# Shaping a minibinder for a Borrelia epimerase

Our target is a putative N-acetylmannosamine-6-phosphate 2-epimerase from Borrelia garinii subsp. bavariensis.

Target sequence: MIIIEKIKRGLIVSCQALENEPLHSSFIMSKMALAAKMGGAIGIRANGVNDISQIKLEVDLPIIGIIKRNYNNCDVFITPTMKEIDELCNEGVDIIALDATFRNRPDGVLLDDFFESIKKKYPKQCLMADISSLDEAINADKLGFDFIGTTLYGYTKSTNGLDIADNDFNFLKALINSNFKSTLIVEGKIDTPLKAQKCFEMGVDLVVVGGAITRPVEITKKFVEKINQVKR

The starting minibinder, 67 residues long: SDIFSEDNDGLFENAIIELLLYDGDDEELRAILSAFYDADSPEEKRAAKEAFKEYLEENGLEWILKQ

Structure prediction before any mutation:
């Protein structure tokens, strides 16, 4: 609960780079986090203990930690097992985010049992549920997640291609109207300042932005796409 | 592991989703994922996987093929 008071209202910046990207470096990710702090971010989301360790040396902002890891024959890859939880807790992060969808987890472990295992071993750790649907958000709130993030909306089979802005933010409005005990964080496709502003106008206090701030490859592609649409 | 084998549909799906989460939700990549989800036969699933392989080659992302 203390971390919820420190993350009250504002922008969280996701500092991640894929293995083949020019900026794939824990040192560079720590500098991205510093730049985000200088720009007014109130928190950082980061993947992997090496990046998290370097970011902690550079900024004193709250950190949402994940570990992306693929397991055979399962859909879940964001902090999927106790192995990733143990690694994050050993490193030390303010919040651990994990896939809280109903999709298949490694070894057939059910989310509810996974959550209880985490709380048994790490009863003081703040947890964020990355969800794709209202029913998943309701379940996460009932379980007692501290935060609920829209991270996977549009990124599961049942939500493929959906955008949080669709139908005048209908999905986000449904989450807000549910009056969860858990704190909402909007993440995913919030790629312009105007979209972030609209989320706050509806009553959201926390937004996560990633590639639209920290990935020059993605930003460059958007400029090139618009230039190429000019038919002369 | 070979993400293109019939036994690894989950790894294939996760590879595309990870790229979509990080690469700005590319329309071509989204279309490949939709074709995979809409596939009614192993042949259609293989076609989607082949399209993904071509996408990776065209975009300099071949390192994903080495998983």
């Amino acid at each position: 609960m203390i971390i919820i008071e420190k993350i009250k209202r504002g922008l969280i910046v996701s500092c991640q780079a894929l293995e083949n990207e020019p900026l794939h470096s824990s040192f560079i990710m720590s500098k991205m986090a510093l730049a985000a702090k200088m720009g007014g971010a109130i928190g950082i989301r980061a993947n992997g203990v090496n990046d998290i360790s370097q970011i902690k040396l550079e900024v004193d902002l709250p950190i949402i930690g994940i570990i992306k890891r693929n397991y055979n024959n399962c859909d879940v890859f964001i902090t999927p097992t106790m192995k990733e939880i143990d690694e994050l807790c050993n490193e030390g992060v303010d919040i651990i985010a994990l896939d809280a969808t109903f999709r298949n987890r490694p070894d057939g472990v059910l989310l509810d049992d996974f959550f209880e295992s985490i709380k048994k071993k790490y009863p003081k750790q703040c947890l964020m549920a990355d969800i794709s649907s209202l029913d998943e958000a309701i379940n996460a709130d009932k379980l007692g997640f501290d935060f609920i993030g829209t991270t996977l909306y549009g990124y599961t089979k049942s939500t493929n291609g959906l955008d949080i802005a669709d139908n005048d933010f209908n999905f986000l409005k449904a989450l807000i109207n549910s009056n969860f005990k858990s704190t909402l964080i909007v993440e995913g496709k919030i790629d312009t300042p105007l979209k972030a502003q609209k989320c706050f106008e509806m009553g959201v206090d926390l937004v996560v932005v990633g590639g639209a701030i920290t990935r020059p490859v993605e930003i460059t592609k958007k400029f090139v796409e618009k230039i190429n649409q000019v038919k002369r | 592991s070979d993400i293109f084998s019939e036994d690894n549909d989950g790894l294939f799906e996760n590879a595309i989703i990870e790229l979509l989460l990080y690469d700005g939700d590319d329309e071509e990549l989204r279309a490949i994922l939709s074709a995979f989800y809409d596939a009614d036969s192993p042949e259609e699933k293989r076609a989607a996987k082949e399209a993904f392989k071509e996408y990776l080659e065209e975009n300099g992302l071949e390192w994903i093929l080495k998983q």

The site consists almost entirely of loops. Target L18, F77 and Y155 offer hydrophobic surface among polar residues such as N70 and N160 and charged ones such as K68, D75, K189 and R215.

Every structure and binding outcome here is a computer prediction rather than a measurement. Each variant is built on and compared with the baseline, the best binder so far.

## G10S

After the G10S mutation, does predicted binding go down? No, it goes up instead. Glycine, in the binder's first helix, only grazes target C74. Serine rests against target N73 and hydrogen-bonds to target D75, so a small polar side chain seems to suit this loop. G10S joins the baseline.

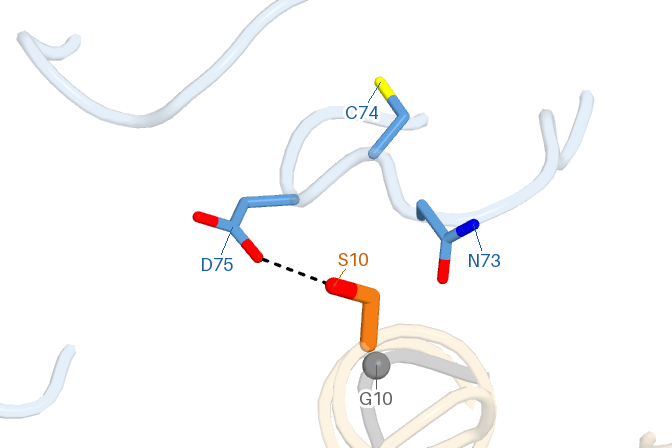
G10S beside target N73, C74 and D75, with the old side chain gray, the new one orange and target residues blue. These views use one predicted model apiece and draw its polar contacts as dashes; the text counts only contacts that most of the models share.

## E18D/Y22Q/W63Y

Can we order E18D/Y22Q/W63Y without worrying about losing binding? Yes, predicted binding holds steady. In helix 1, binder D18 gains a salt bridge to target K68, while Q22 gives up tyrosine's hydrogen bonds to target Q16 and K68. In helix 4, binder Y63 trades target L18 for N20. Gains and losses may cancel, and the baseline stays.

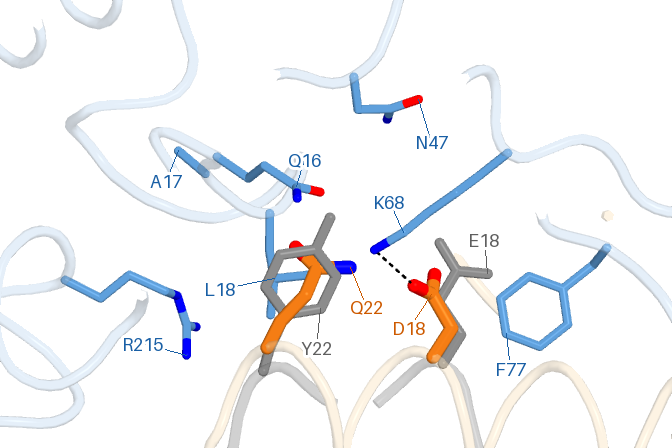
Y22Q and E18D with target Q16, L18, K68, F77 and R215.

## Y22Q/D23F/W63Y

Does Y22Q/D23F/W63Y improve predicted binding? Yes, and all three mutations carry forward. Binder loop position 23 exchanges a salt bridge to target K221 for a ring lying against target L18, E21 and R215. Binder Q22 keeps a hydrogen bond to target K68, and Y63 meets target E19 and N20.

Having D23F in place of E18D is all that separates this variant from the previous one, which points to phenylalanine. Even charged side chains have carbon stems that a ring can cover.

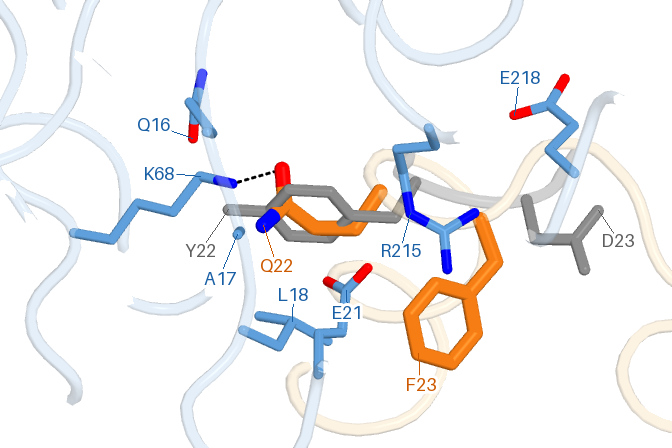
Y22Q and D23F with target L18, E21, K68 and R215.

## D7G/E13S/E18D

With D7G/E13S/E18D, does modelled binding fall? Yes, it falls, so the baseline stands. The chemistry in helix 1 looks helpful: E13S removes a negative charge near target D75, and D18 pairs with target K68, though it leaves target L18. Binder loop position 7 only brushes target N73 either way, but glycine might make that loop too flexible.

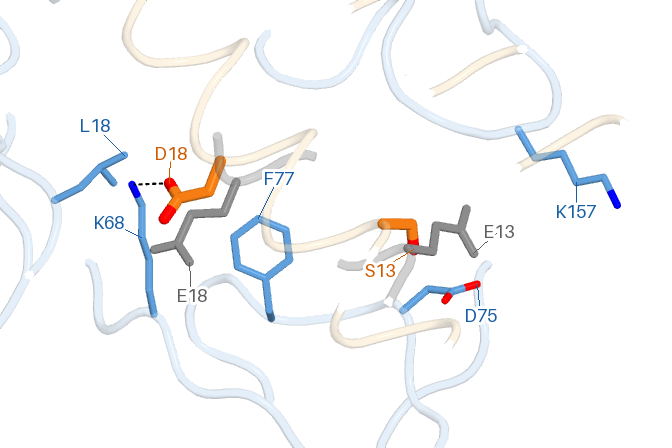
E18D and E13S with target L18, K68, D75 and F77.

## D2N/E6P/P42D/L56A

Can we make D2N/E6P/P42D/L56A without sacrificing binding? Yes, it is expected to hold steady. Binder positions 2 and 6 lie in the opening loop, and 42 and 56 in helix 3. None has a lasting target contact before or after, which probably explains the tolerance. The baseline is unchanged.

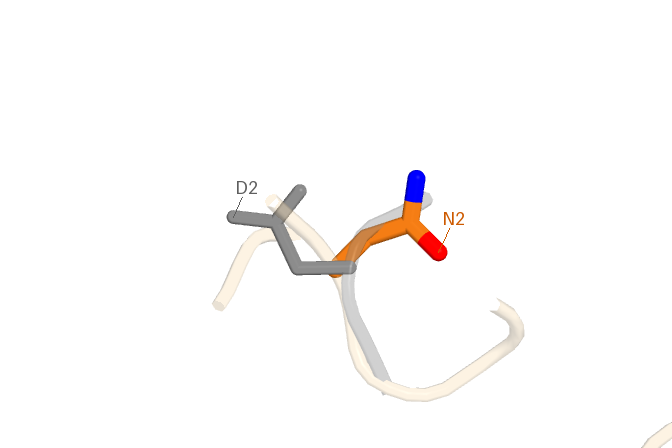
D2N, with no target residue near enough to draw.

## E18D/Q22G/Y63W

Does E18D/Q22G/Y63W strengthen predicted binding? No, it is roughly neutral and is not kept. Binder G22 loses side-chain contacts with target L18 and K68 but retains the backbone hydrogen bond to target R215. Binder D18 pairs with target K68, perhaps compensating, while W63 trades target E19 for E21. In this combination, position 22 can do without a side chain.

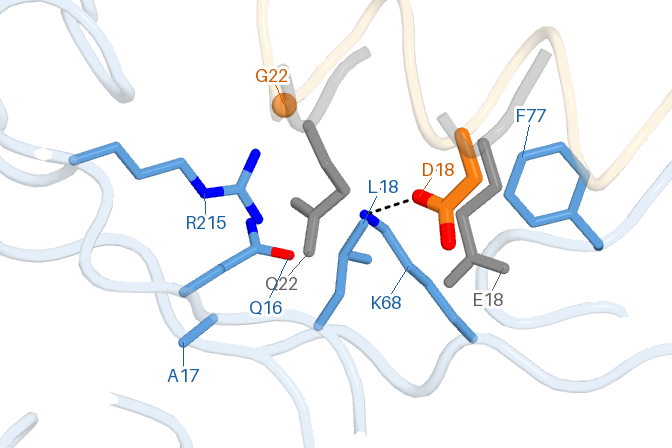
Q22G and E18D with target L18, K68, F77 and R215.

## E13S/E18D/S41T

After E13S/E18D/S41T, does computed binding go down? No, it stays level, and the baseline remains. Again binder S13 removes the like charge near target D75 and D18 bridges to target K68, while T41, in a loop, makes no stable contact. Since E13S/E18D fares worse alongside D7G, suspicion for that earlier loss falls on the glycine.

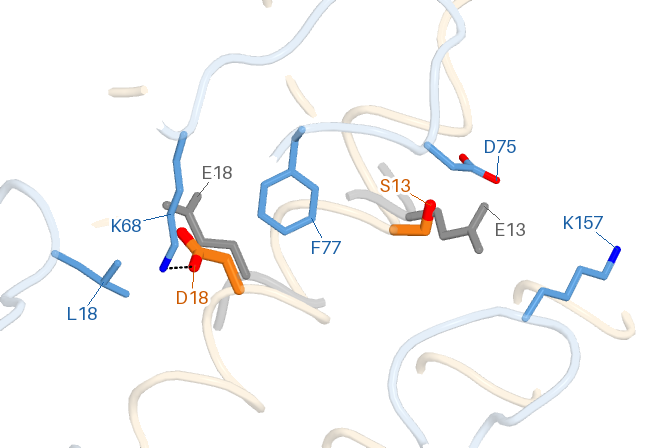
E18D and E13S beside target K68, D75, F77 and K157.

## S10M/F23Y/G24K/L61N

Can we order S10M/F23Y/G24K/L61N and count on keeping binding? No, it is predicted to drop, so we keep the baseline. Binder Y23 and N61 gain hydrogen bonds to target N20, but M10 loses serine's bond to target D75. Binder loop residue K24 lies against target K189, and binder D25 loses its salt bridge to that lysine. Crowding positive charges is a plausible cost, though no mutation is isolated.

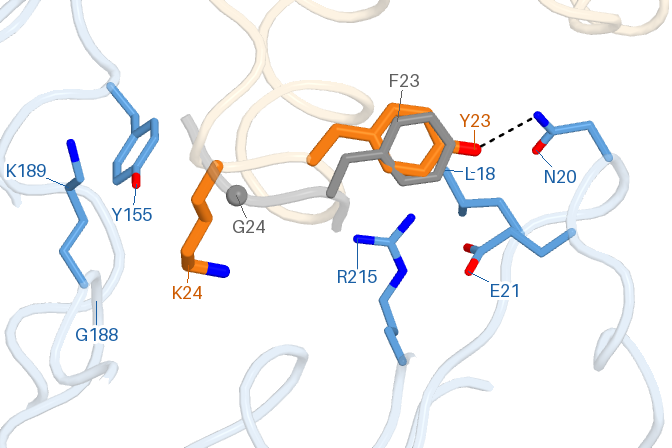
F23Y and G24K with target L18, N20, E21, K189 and R215.

## D7G/E18D/L29A/L61M

Does D7G/E18D/L29A/L61M improve modelled binding? No, it makes it worse and is set aside. Binder D18 pairs with target K68, but M61 moves from target N20 to K221, and S10 loses its bond to target D75. L29A trims a helix 2 side chain outside the interface. D7G again accompanies a loss, which fits a flexibility cost without proving one.

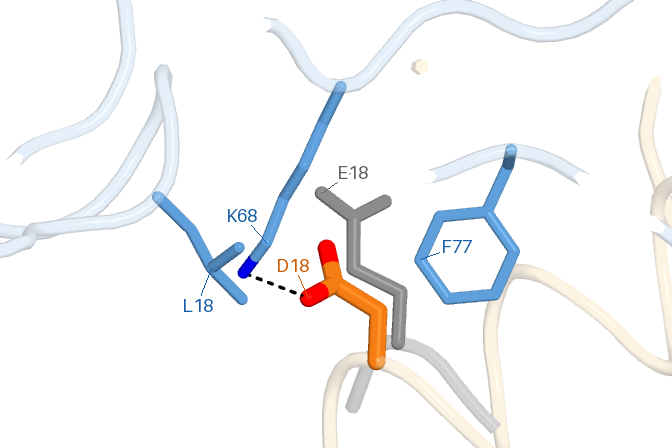
E18D with target L18, K68 and F77.

## E18D/D26P/R46Q/L61M

Following E18D/D26P/R46Q/L61M, does predicted binding decline? No, it rises, and all four mutations enter the baseline. Binder D18 forms its salt bridge to target K68, M61 stays against target N20, and Q22 adds a hydrogen bond to target R215.

Yet E18D also appears in neutral and losing variants, so it cannot simply take the credit. Binder P26, in a loop, and Q46, in helix 3, have no persistent target contacts. Proline may stiffen its loop, but the contacts leave the cause open.

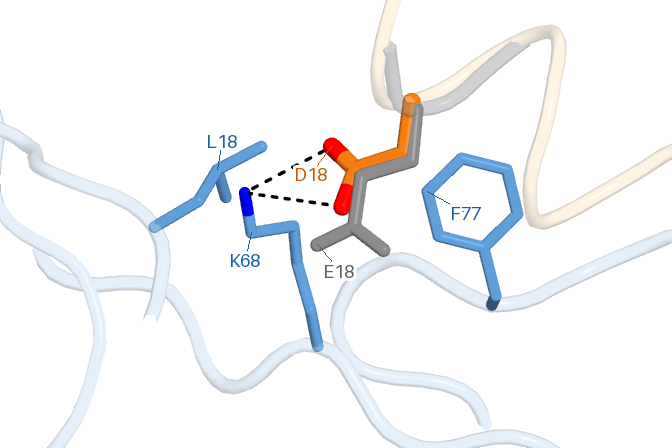
E18D beside target L18, K68 and F77.

## I16V/E27P/S41T

Can we adopt I16V/E27P/S41T at no cost to binding? No, a slight drop is predicted, and the baseline holds. These binder positions, in helix 1, helix 2 and a loop, make no regular target contact before or after. New backbone hydrogen bonds to target E218 and N20 appear elsewhere, so the contacts do not explain the dip.

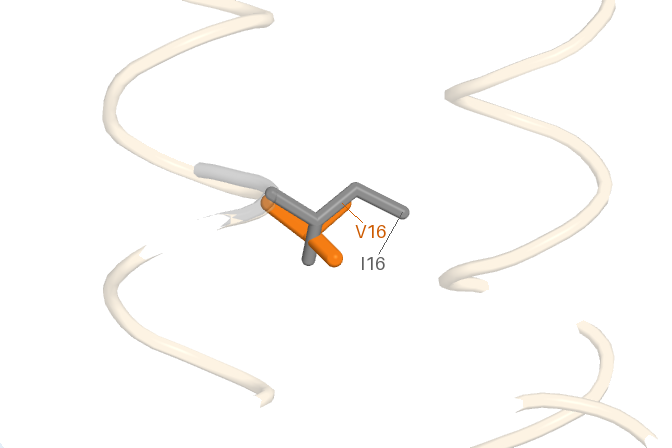
I16V, with no target residue close enough to show.

## N14M/R30Y/N59I

Does N14M/R30Y/N59I improve computed binding? No, it makes it far worse and is discarded. In helix 1, methionine cannot reproduce binder N14's hydrogen bonds to target N70 and the C74 backbone. In helix 2, Y30 keeps a bond to the target G154 backbone and adds one to G161, but loses arginine's bond to N160. Binder I59, in helix 3, reaches target K221 through its backbone, and the whole binder shifts. Losing polar anchors may be what moves it.

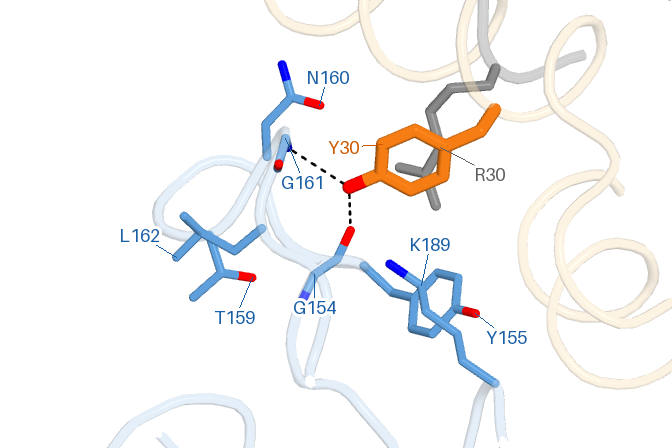
R30Y with target G154, Y155, N160 and G161.

## S34L

After S34L, does predicted binding go down? Yes, sharply, so serine stays. Binder S34, in helix 2, hydrogen-bonds to target N160, whereas leucine has no polar group to offer and hardly meets it. Because this mutation stands alone, the loss is its own, probably through the missing bond, the added bulk or both.

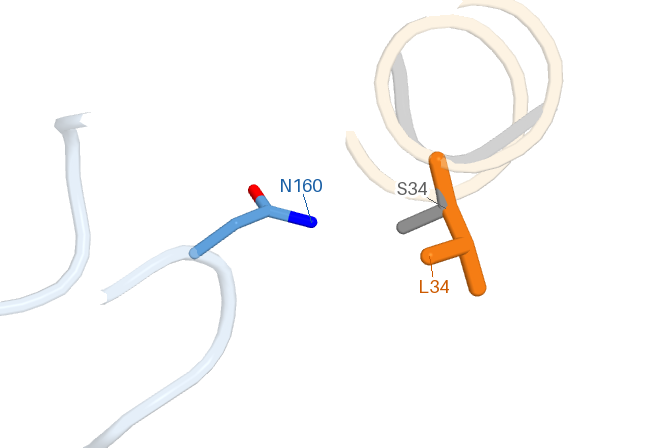
S34L beside target N160.

## S10W/G24N/S34Q/Y37T

Can we order S10W/G24N/S34Q/Y37T without risking binding? No, a large drop is predicted, and the baseline stays. Binder W10 hydrogen-bonds to target N72 and N73, N24 bonds to target E218, and Q34 preserves the bond to target N160. However, T37 in helix 2 loses the ring that lies across target K157 and N160. That loss or the larger side chains could be responsible, and the added contacts do not make up for the cost.

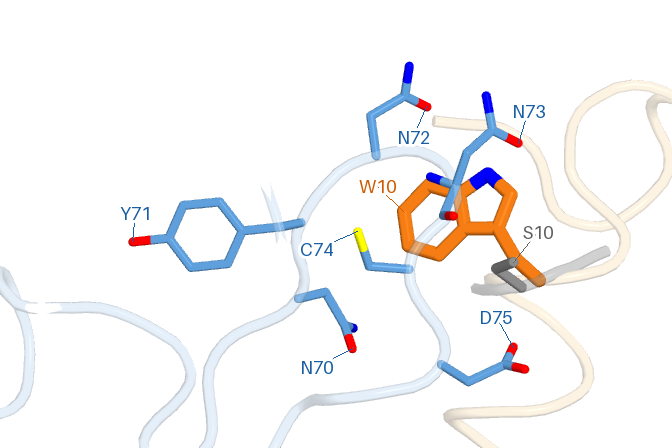
S10W with the target loop from N70 to D75.

## E27P

Does E27P improve predicted binding? No, it is roughly neutral and is not kept. Neither residue at this helix 2 position holds a target contact. The slight cost of I16V/E27P/S41T therefore probably comes from the other mutations or from their combination.

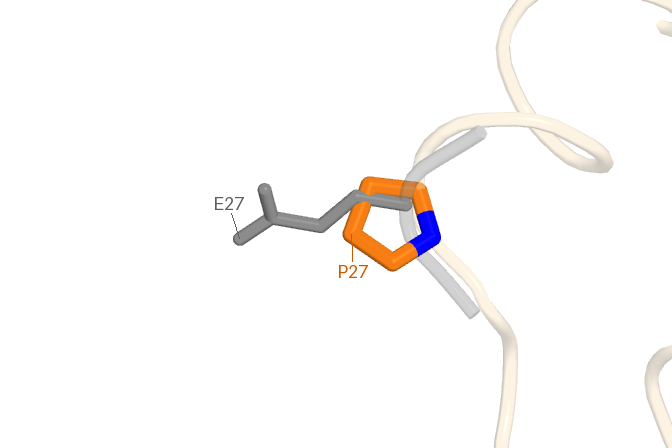
E27P, with no target residue within drawing range.

## The final design

The best design carries G10S/E18D/Y22Q/D23F/D26P/R46Q/L61M/W63Y. Its predicted binding is far better than that of the starting design, with moderate confidence in the modelled interface.

Final sequence: SDIFSEDNDSLFENAIIDLLLQFGDPEELRAILSAFYDADSPEEKQAAKEAFKEYLEENGMEYILKQ

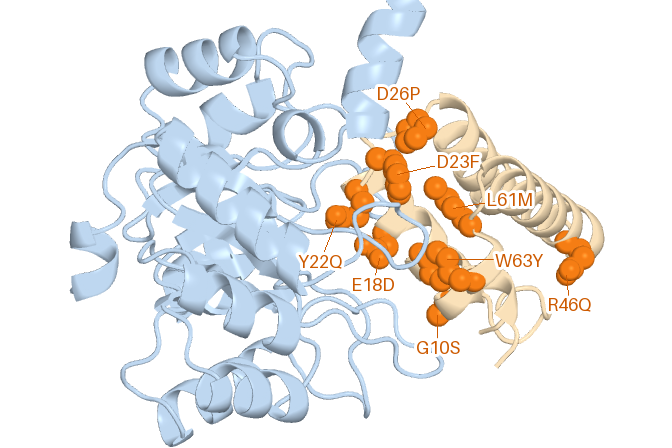
The final complex, with the target pale blue, the binder pale orange and side chains that differ from the start as orange spheres.

## What this target wants from a binder

The predictions favor a hydrophobic face ringed by polar anchors. Binder I17, L20 and L21 cover target Y155, with I17 also reaching F77, although no variant tests these positions. Phenylalanine appears to suit binder position 23, against target L18, E21 and R215.

The clearest preferences are for serine at binder position 10, beside target N73 and C74, and at 34, bonded to target N160. Combined mutations suggest also keeping the binder's hydrogen-bonding N14 and R30, its aromatic Y37, and its acidic D25 opposite target K189. Binder position 18 accommodates either acid beside target K68, while 22 and 63 allow some variety.

The predictions disfavor leucine at binder position 34 and, less certainly, glycine at 7, bulky residues at 10, methionine at 14 and lysine at 24. Overall, they favor preserving the existing anchors over collecting new contacts.